# Reading a nanobody interface on THAP domain-containing protein 1

The starting design was a nanobody of 117 residues, set against THAP domain-containing protein 1 from Clupeocephala, possibly a single domain of that protein. All structures and outcomes described here were computed, and none was measured in an experiment.

Target sequence: MVITCIVKGCDNKQKVYSTVMFHRIPTHHKRRKVWLAVLNMDPTTPVQMLKNWHVCSEHFTQQDYTSTGLCLKDTTTPTIFKSPTEQSGSSPDAVSKRLY

Starting nanobody: QVQLQESGGGLVQAGGSLRLSCAASGSISSDDAMGWYRQAPGKQRELVAVIHLHIPVYADSVKGRFTISRDNAKNTVYLQMDSLRPEDTAVYYCNAIVSGKYLYMYWGQGTQVTVSS

Backbone model:
Amino acid sequence: MVITCIVKGCDNKQKVYSTVMFHRIPTHHKRRKVWLAVLNMDPTTPVQMLKNWHVCSEHFTQQDYTSTGLCLKDTTTPTIFKSPTEQSGSSPDAVSKRLY
Amino acid sequence: QVQLQESGGGLVQAGGSLRLSCAASGSISSDDAMGWYRQAPGKQRELVAVIHLHIPVYADSVKGRFTISRDNAKNTVYLQMDSLRPEDTAVYYCNAIVSGKYLYMYWGQGTQVTVSS
Repeated sequence: MVITCIVKGCDNKQKVYSTVMFHRIPTHHKRRKVWLAVLNMDPTTPVQMLKNWHVCSEHFTQQDYTSTGLCLKDTTTPTIFKSPTEQSGSSPDAVSKRLY
Repeated sequence: QVQLQESGGGLVQAGGSLRLSCAASGSISSDDAMGWYRQAPGKQRELVAVIHLHIPVYADSVKGRFTISRDNAKNTVYLQMDSLRPEDTAVYYCNAIVSGKYLYMYWGQGTQVTVSS
């Protein structure tokens, strides 16, 4: 079974040689509701449906991880999605502003 | 395309109240999540509250003191902030999460809330 990121429009799949990490949606009711809301998903989604759902590391900042870089901090939610004002084809100004 | 306009920030004494408003215009559905984040100087931007499909969710630090609500007819989200503390001092950003070809995140310009002791 291939682990795939569930963020709409993100097609990242887990690969052995990739540095992209995959995180399950929290099962704790409070954290689960937060994640579903910020992912624009139905907060009443049954826990059974979520058990194989993952969000990849490209949707988190470096500050969202513990000091080891392997685990998300307890209060973390996904926050990195497509910018609606982003234009195709980067300009020099746009490239210089794409720092993390 | 969505535009967010915030209002209601200001200076208030500890224990006081403020109500923030954020009017959304453009291609936004009542099914799209809206919420509030805040950023204090030198700190990461953090979630305050989000409302999606009539279900509010709050950060632990504001639970019981803040209330998020949404008027779908006006596409406006509100944050009622009661029992304010100096630690609530931050720039508050309205946020909308809209599903299209991708998942898009829109931000307002921010409104300053300052809580004096």

Residues are numbered sequentially along each chain, without an antibody numbering scheme. The nanobody's CDR3 loop lay along the target's Lys8, Phe81, Lys82 and Pro84, held partly by hydrogen bonds between the two backbones. CDR2 rested on the helix bearing the target's Lys33, Val34 and Ala37, and on the loop that follows it. In that loop, the target's Asn40 made hydrogen bonds with both CDR1 and CDR3.

A script chose the edits. Each step altered the running best, at first the starting design, and was compared with it.

## The CDR3 loop

Step 1 put isoleucine in place of the binder's Tyr106, which had rested against the target's Pro84. The design ranked worse, and no reliable bound arrangement emerged. A branched aliphatic side chain may be a poor substitute here for a flat aromatic ring.

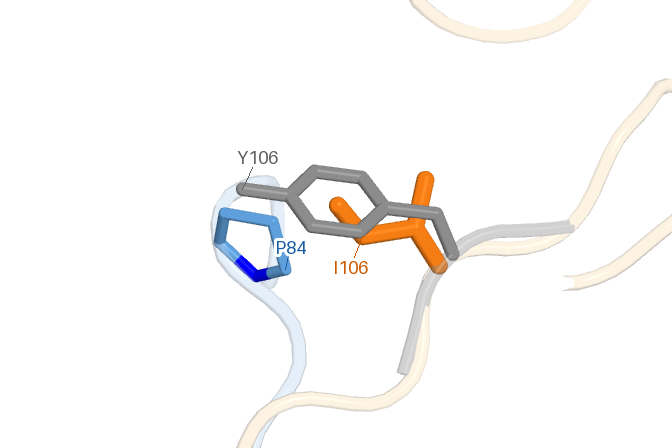
Isoleucine in place of Tyr106 near the target's Pro84, with the old side chain gray, the new one orange and target residues blue. Throughout, dashed lines are the polar contacts of just the one model drawn; only those that persist from model to model count as bonds in the text.

Step 2 tried tyrosine in place of Leu103. This leucine had nestled among the target's Val7, Leu39, Asn40 and Phe81, while its backbone hydrogen-bonded to those of Lys8 and Lys82. The result was a large predicted loss, with the nanobody's placement left uncertain. Tyrosine was probably too long and polar for this mostly hydrophobic recess, and a misfit could also have disturbed the backbone pairing.

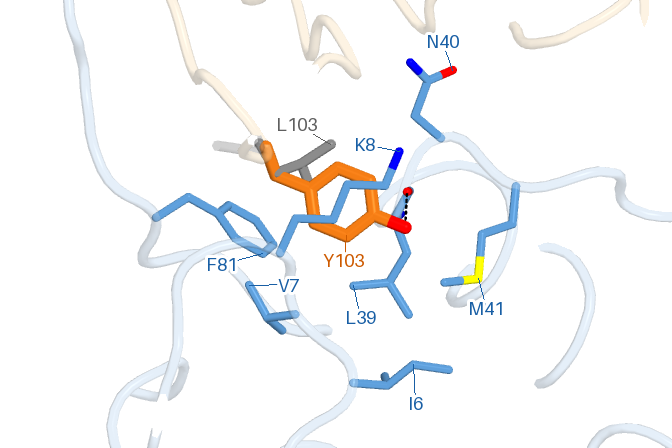
Tyrosine in place of Leu103, among target residues including Val7, Leu39, Asn40 and Phe81.

In step 3, aspartate stood in place of Tyr104, whose ring had lain against the target's Lys82 and Pro84. This design came out far behind in the prediction and had no dependable pose. Although a negative charge might seem to suit a lysine, much of lysine's side chain is hydrocarbon. Covering that stalk and the proline probably mattered more than matching the charge.

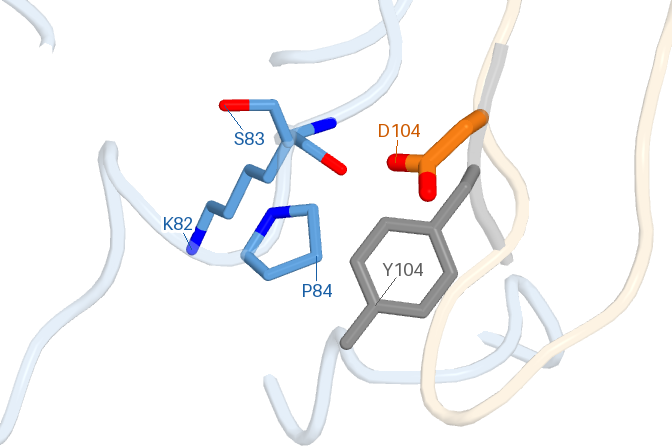
Aspartate in place of Tyr104, beside the target's Lys82, Ser83 and Pro84.

Step 4 returned to Tyr106, the neighbor of the target's Pro84, with phenylalanine in its place. The ranking was essentially unchanged, and the edit was not kept. The new ring made no lasting contact with the target, so both the hydroxyl and steady packing on Pro84 appeared dispensable.

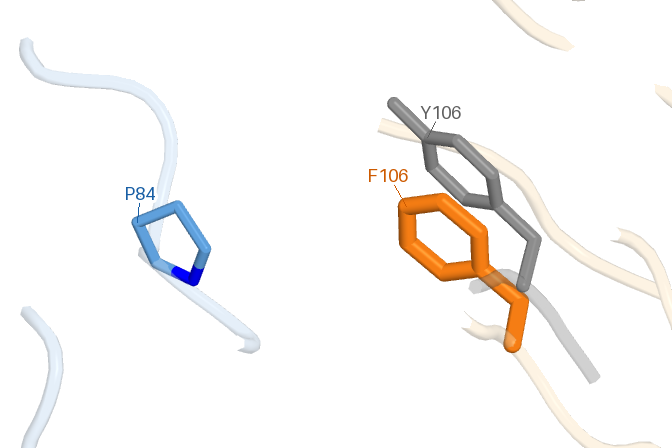
Phenylalanine in place of Tyr106, shown with the target's Pro84.

Step 5 placed glutamate at the same position, again removing the tyrosine that touched the target's Pro84. The edit was predicted to weaken binding, and the complex could not be modelled with confidence. Together, the variants at position 106 suggested a preference for an aromatic ring. The contacts did not explain why, although the ring may help support CDR3 itself.

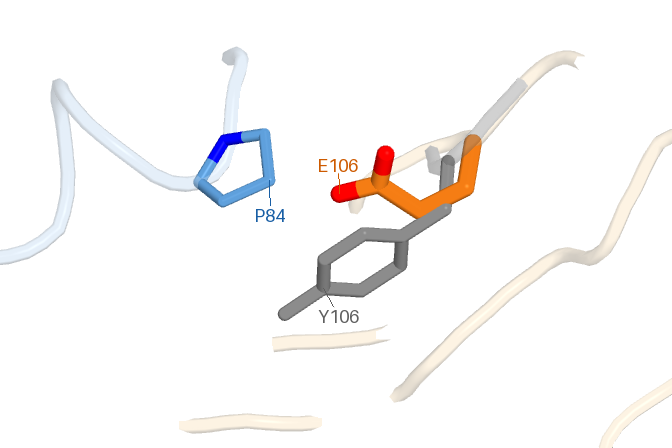
Glutamate in place of Tyr106, shown with the target's Pro84.

Step 6 introduced leucine in place of Gly100, whose backbone had formed a hydrogen bond with the target's Lys8. It ranked worse, with no trustworthy pose to inspect. Glycine can adopt backbone angles that strain other residues, and the loop may have needed that freedom here.

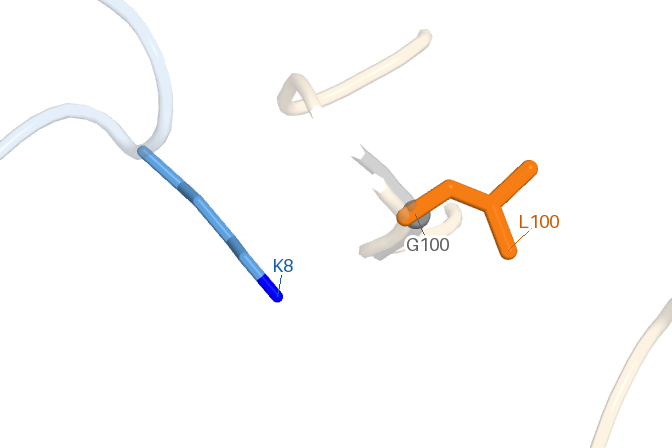
Leucine in place of Gly100, next to the target's Lys8.

Step 7 used phenylalanine in place of Tyr102, which had leaned on the target's Gly9 and Lys82. The prediction showed neither a clear gain nor a clear loss, so the tyrosine stayed. Phenylalanine touched the same residues, and elsewhere the binder's Leu47 met the target's Val34. The ring alone seemed sufficient for this packing.

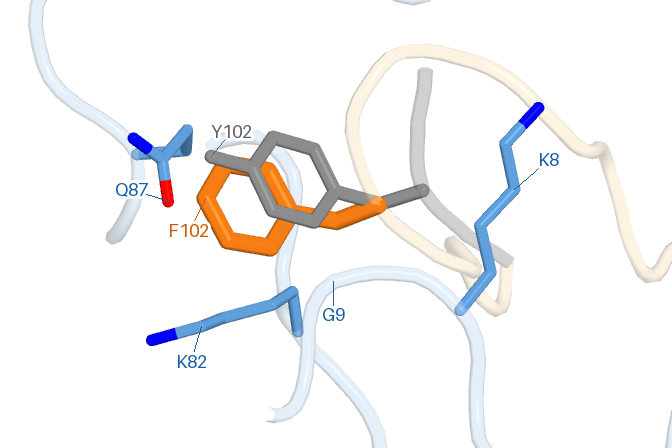
Phenylalanine in place of Tyr102, with the target's Lys8, Gly9, Lys82 and Gln87.

## CDR2 and CDR3

Step 8 put threonine in place of Val50, a CDR2 residue that had sat against Ala37 of the target's helix. The design came out behind in the prediction, and its docking was uncertain. Threonine has nearly the shape of valine but exchanges a methyl for a hydroxyl. The likely cost was pressing a polar group against a nonpolar patch.

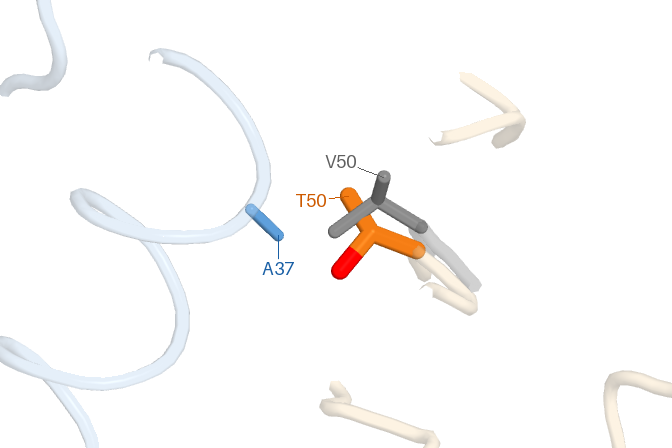
Threonine in place of Val50, facing the target's Ala37.

Step 9 combined tryptophan in place of Ile97, glycine in place of Ser99 and asparagine in place of Leu103. Ile97 had touched the target's Val38 and Asn40, and both its backbone and Ser99 had hydrogen-bonded to Asn40. Leu103 had filled the recess by the target's Val7, Leu39 and Phe81. The combination was predicted to diminish binding and gave no reliable pose. Crowding by tryptophan or a polar amide in the recess could have contributed, but no single edit could be blamed.

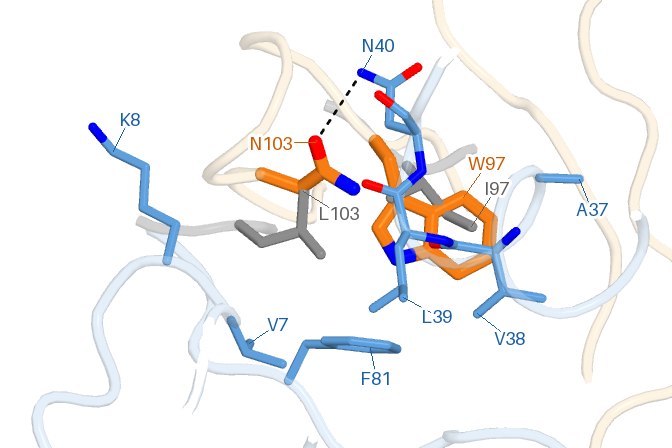
Asparagine in place of Leu103 and tryptophan in place of Ile97, with target residues including Val7, Val38, Leu39, Asn40 and Phe81.

Step 10 brought together isoleucine in place of Tyr58, leucine in place of Gly100 and glutamine in place of Tyr104. Tyr58 had no consistent target contact, whereas Gly100 had bonded to the target's Lys8 and Tyr104 had covered its Lys82 and Pro84. The design ranked worse, again without a convincing placement. Leucine at position 100 had already been unfavorable alone, so the effects of the other edits remained unresolved. The starting design was still the running best.

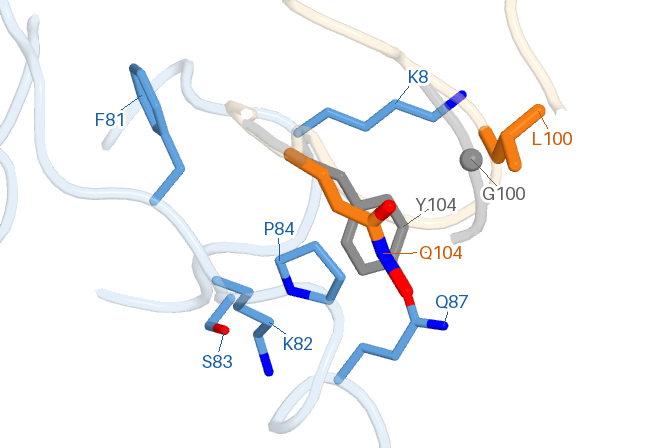
Glutamine in place of Tyr104 and leucine in place of Gly100, with target residues including Lys8, Lys82 and Pro84.

## Around the target's Asn40 and Phe81

Step 11 tried serine in place of Ala33 in CDR1, where the alanine's backbone had hydrogen-bonded to the target's Asn40. The edit was predicted to strengthen binding, and this design became the running best. Ser33 kept the backbone bond and added hydrogen bonds to the target's Asn40 and the backbone of its Ala37. A small hydroxyl apparently reached polar partners that a methyl could not use. The binder's Leu47 also touched the target's Val34, though that contact had brought no evident advantage in step 7.

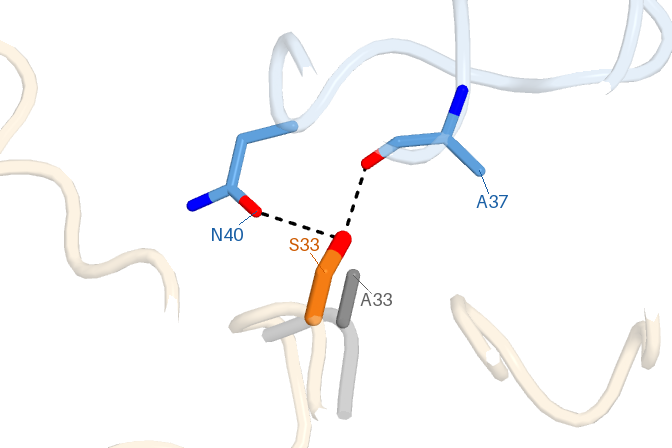
Serine in place of Ala33, beside the target's Ala37 and Asn40.

Step 12 set serine in place of Met105, which in the running best lay against the target's Thr79 and Phe81. The design came out ahead in the prediction and was carried forward. Ser105 still touched Phe81, and its backbone paired with that of the target's Lys82, a bond present at the start but absent from the preceding running best. The shorter side chain may have let the backbones settle together. Meanwhile, contact with the target's Val38 passed from the binder's Ile97 to its Val50.

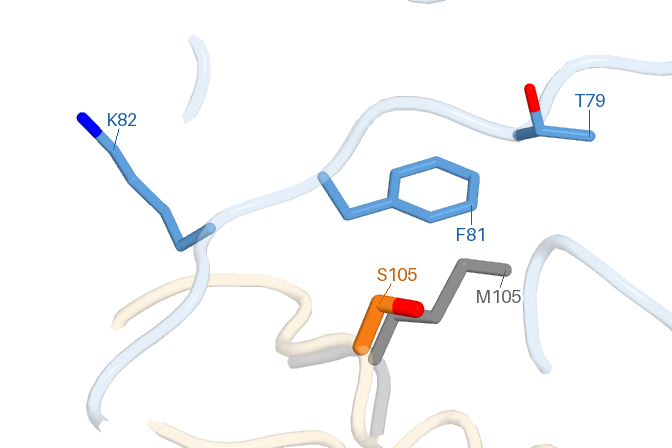
Serine in place of Met105, with the target's Thr79, Phe81 and Lys82.

Step 13 put glutamate in place of Gly100, the backbone partner of the target's Lys8. A predicted loss followed, and the edit was dropped. The backbone hydrogen bond survived, so the contacts did not account for the result, and no salt bridge with the lysine appeared. Since leucine had also fared poorly, this position may favor glycine's flexibility or small size.

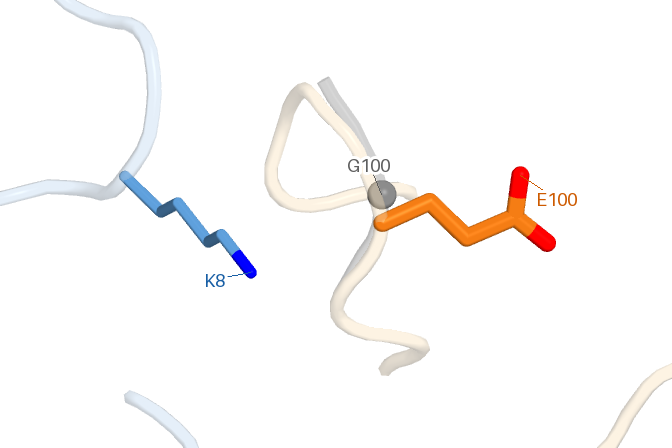
Glutamate in place of Gly100, next to the target's Lys8.

Step 14 tested tyrosine in place of Ser33, which had hydrogen-bonded to the target's Ala37 and Asn40. The design ranked far worse and lacked a credible pose. Both residues carry a hydroxyl, but tyrosine holds it at the end of a bulky ring. A space that accommodated alanine and serine probably could not take it.

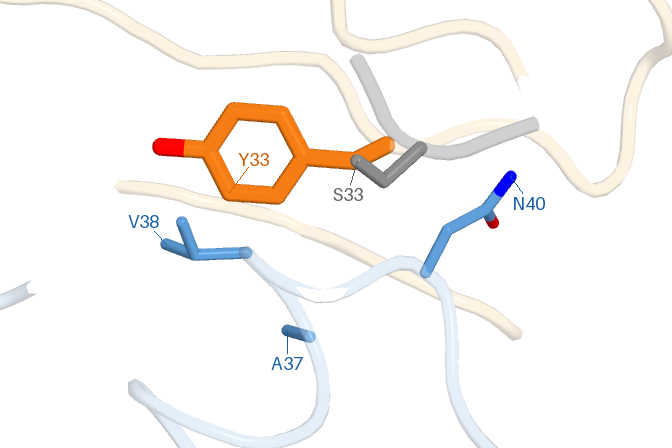
Tyrosine in place of Ser33, with the target's Ala37, Val38 and Asn40.

Step 15 combined asparagine in place of Asp31, methionine in place of Ile97 and asparagine in place of Ser99. Asp31 had only grazed the target's Asn40, and Ser99 had hydrogen-bonded to it. Ile97 had bonded to it through the backbone while lying against both it and the target's Phe81. Together the edits were predicted to boost binding, and all were kept in the new running best.

Asn31 and Met97 preserved their predecessors' contacts, while Asn99 left the target's Asn40 to rest against its Lys8. Ser33 now packed against Asn40, keeping the backbone bond but losing the side-chain one. The binder's Leu103 lost touch with Asn40, as did its Val50 with the target's Val38. These shifts offered no clear explanation for the gain, and no edit could be credited individually.

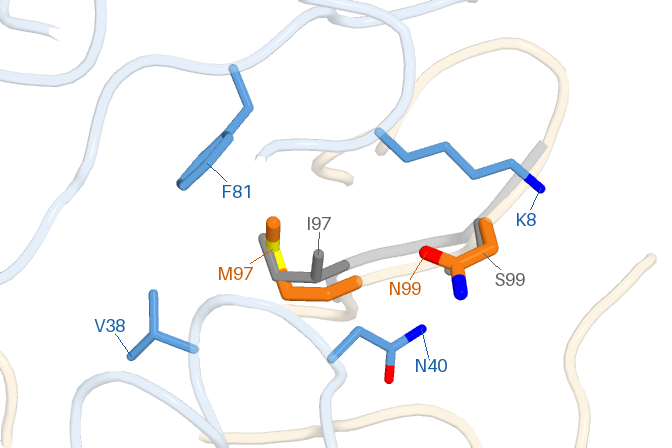
Methionine in place of Ile97 and asparagine in place of Ser99, with the target's Lys8, Val38, Asn40 and Phe81.

Step 16 placed glycine instead of His54, a CDR2 residue with no persistent target contact. The design ranked about level with the running best, which was retained. Glycine made no lasting contact either, suggesting that this position contributed little to the interface.

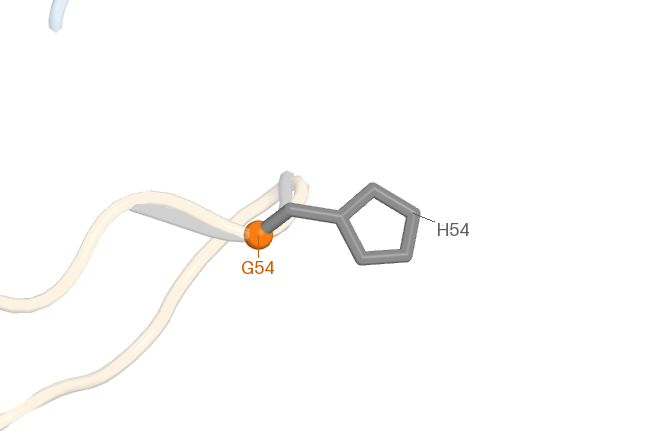
Glycine in place of His54, with no target residue near enough to be drawn.

## What the target wants from a binder

The best design overall came from step 15 and carried Asn31, Ser33, Met97, Asn99 and Ser105. It ranked far better than the start, and its interface was predicted with confidence.

Final nanobody: QVQLQESGGGLVQAGGSLRLSCAASGSISSNDSMGWYRQAPGKQRELVAVIHLHIPVYADSVKGRFTISRDNAKNTVYLQMDSLRPEDTAVYYCNAMVNGKYLYSYWGQGTQVTVSS

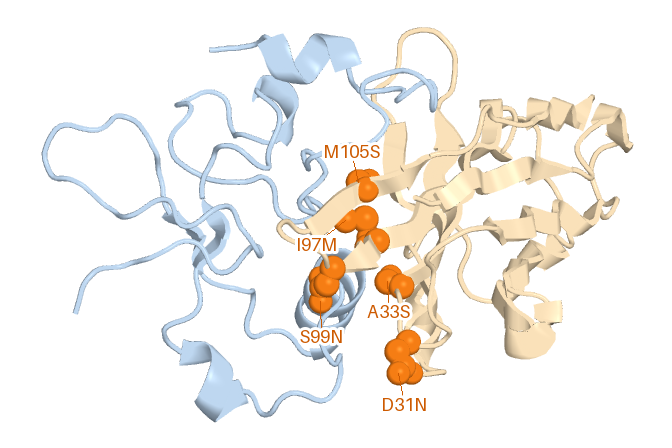
The whole final complex, with the target pale blue, the binder pale orange and side chains that differ from the start as orange spheres.

The predictions favored a CDR3 whose backbone bonded to the target's Lys8 and Lys82, with glycine at binder position 100 and a small serine at 105. They favored leucine at 103, in the recess formed by the target's Val7, Leu39 and Phe81, and tyrosine at 104, over its Lys82 and Pro84. Either tyrosine or phenylalanine served at 102 and 106.

The target's Asn40 was the polar center of the site, bonded by the binder's Asp32 and the backbones of residues 33 and 97. A small hydroxyl-bearing side chain was preferred at 33, and a nonpolar valine at 50, against the target's Ala37. Asn31, Met97 and Asn99 were supported only as a set. The binder's His52, Leu53, Ile55 and Val57 covered the target's helix and adjoining loop, but were never varied.

The predictions argued against bulky rings at binder positions 33 and 103, a hydroxyl at 50, replacing the glycine at 100, and giving up the rings at 104 and 106. Acidic residues placed near the target's Lys8 or Lys82 also ranked worse, so a nearby opposite charge was no substitute for a good fit.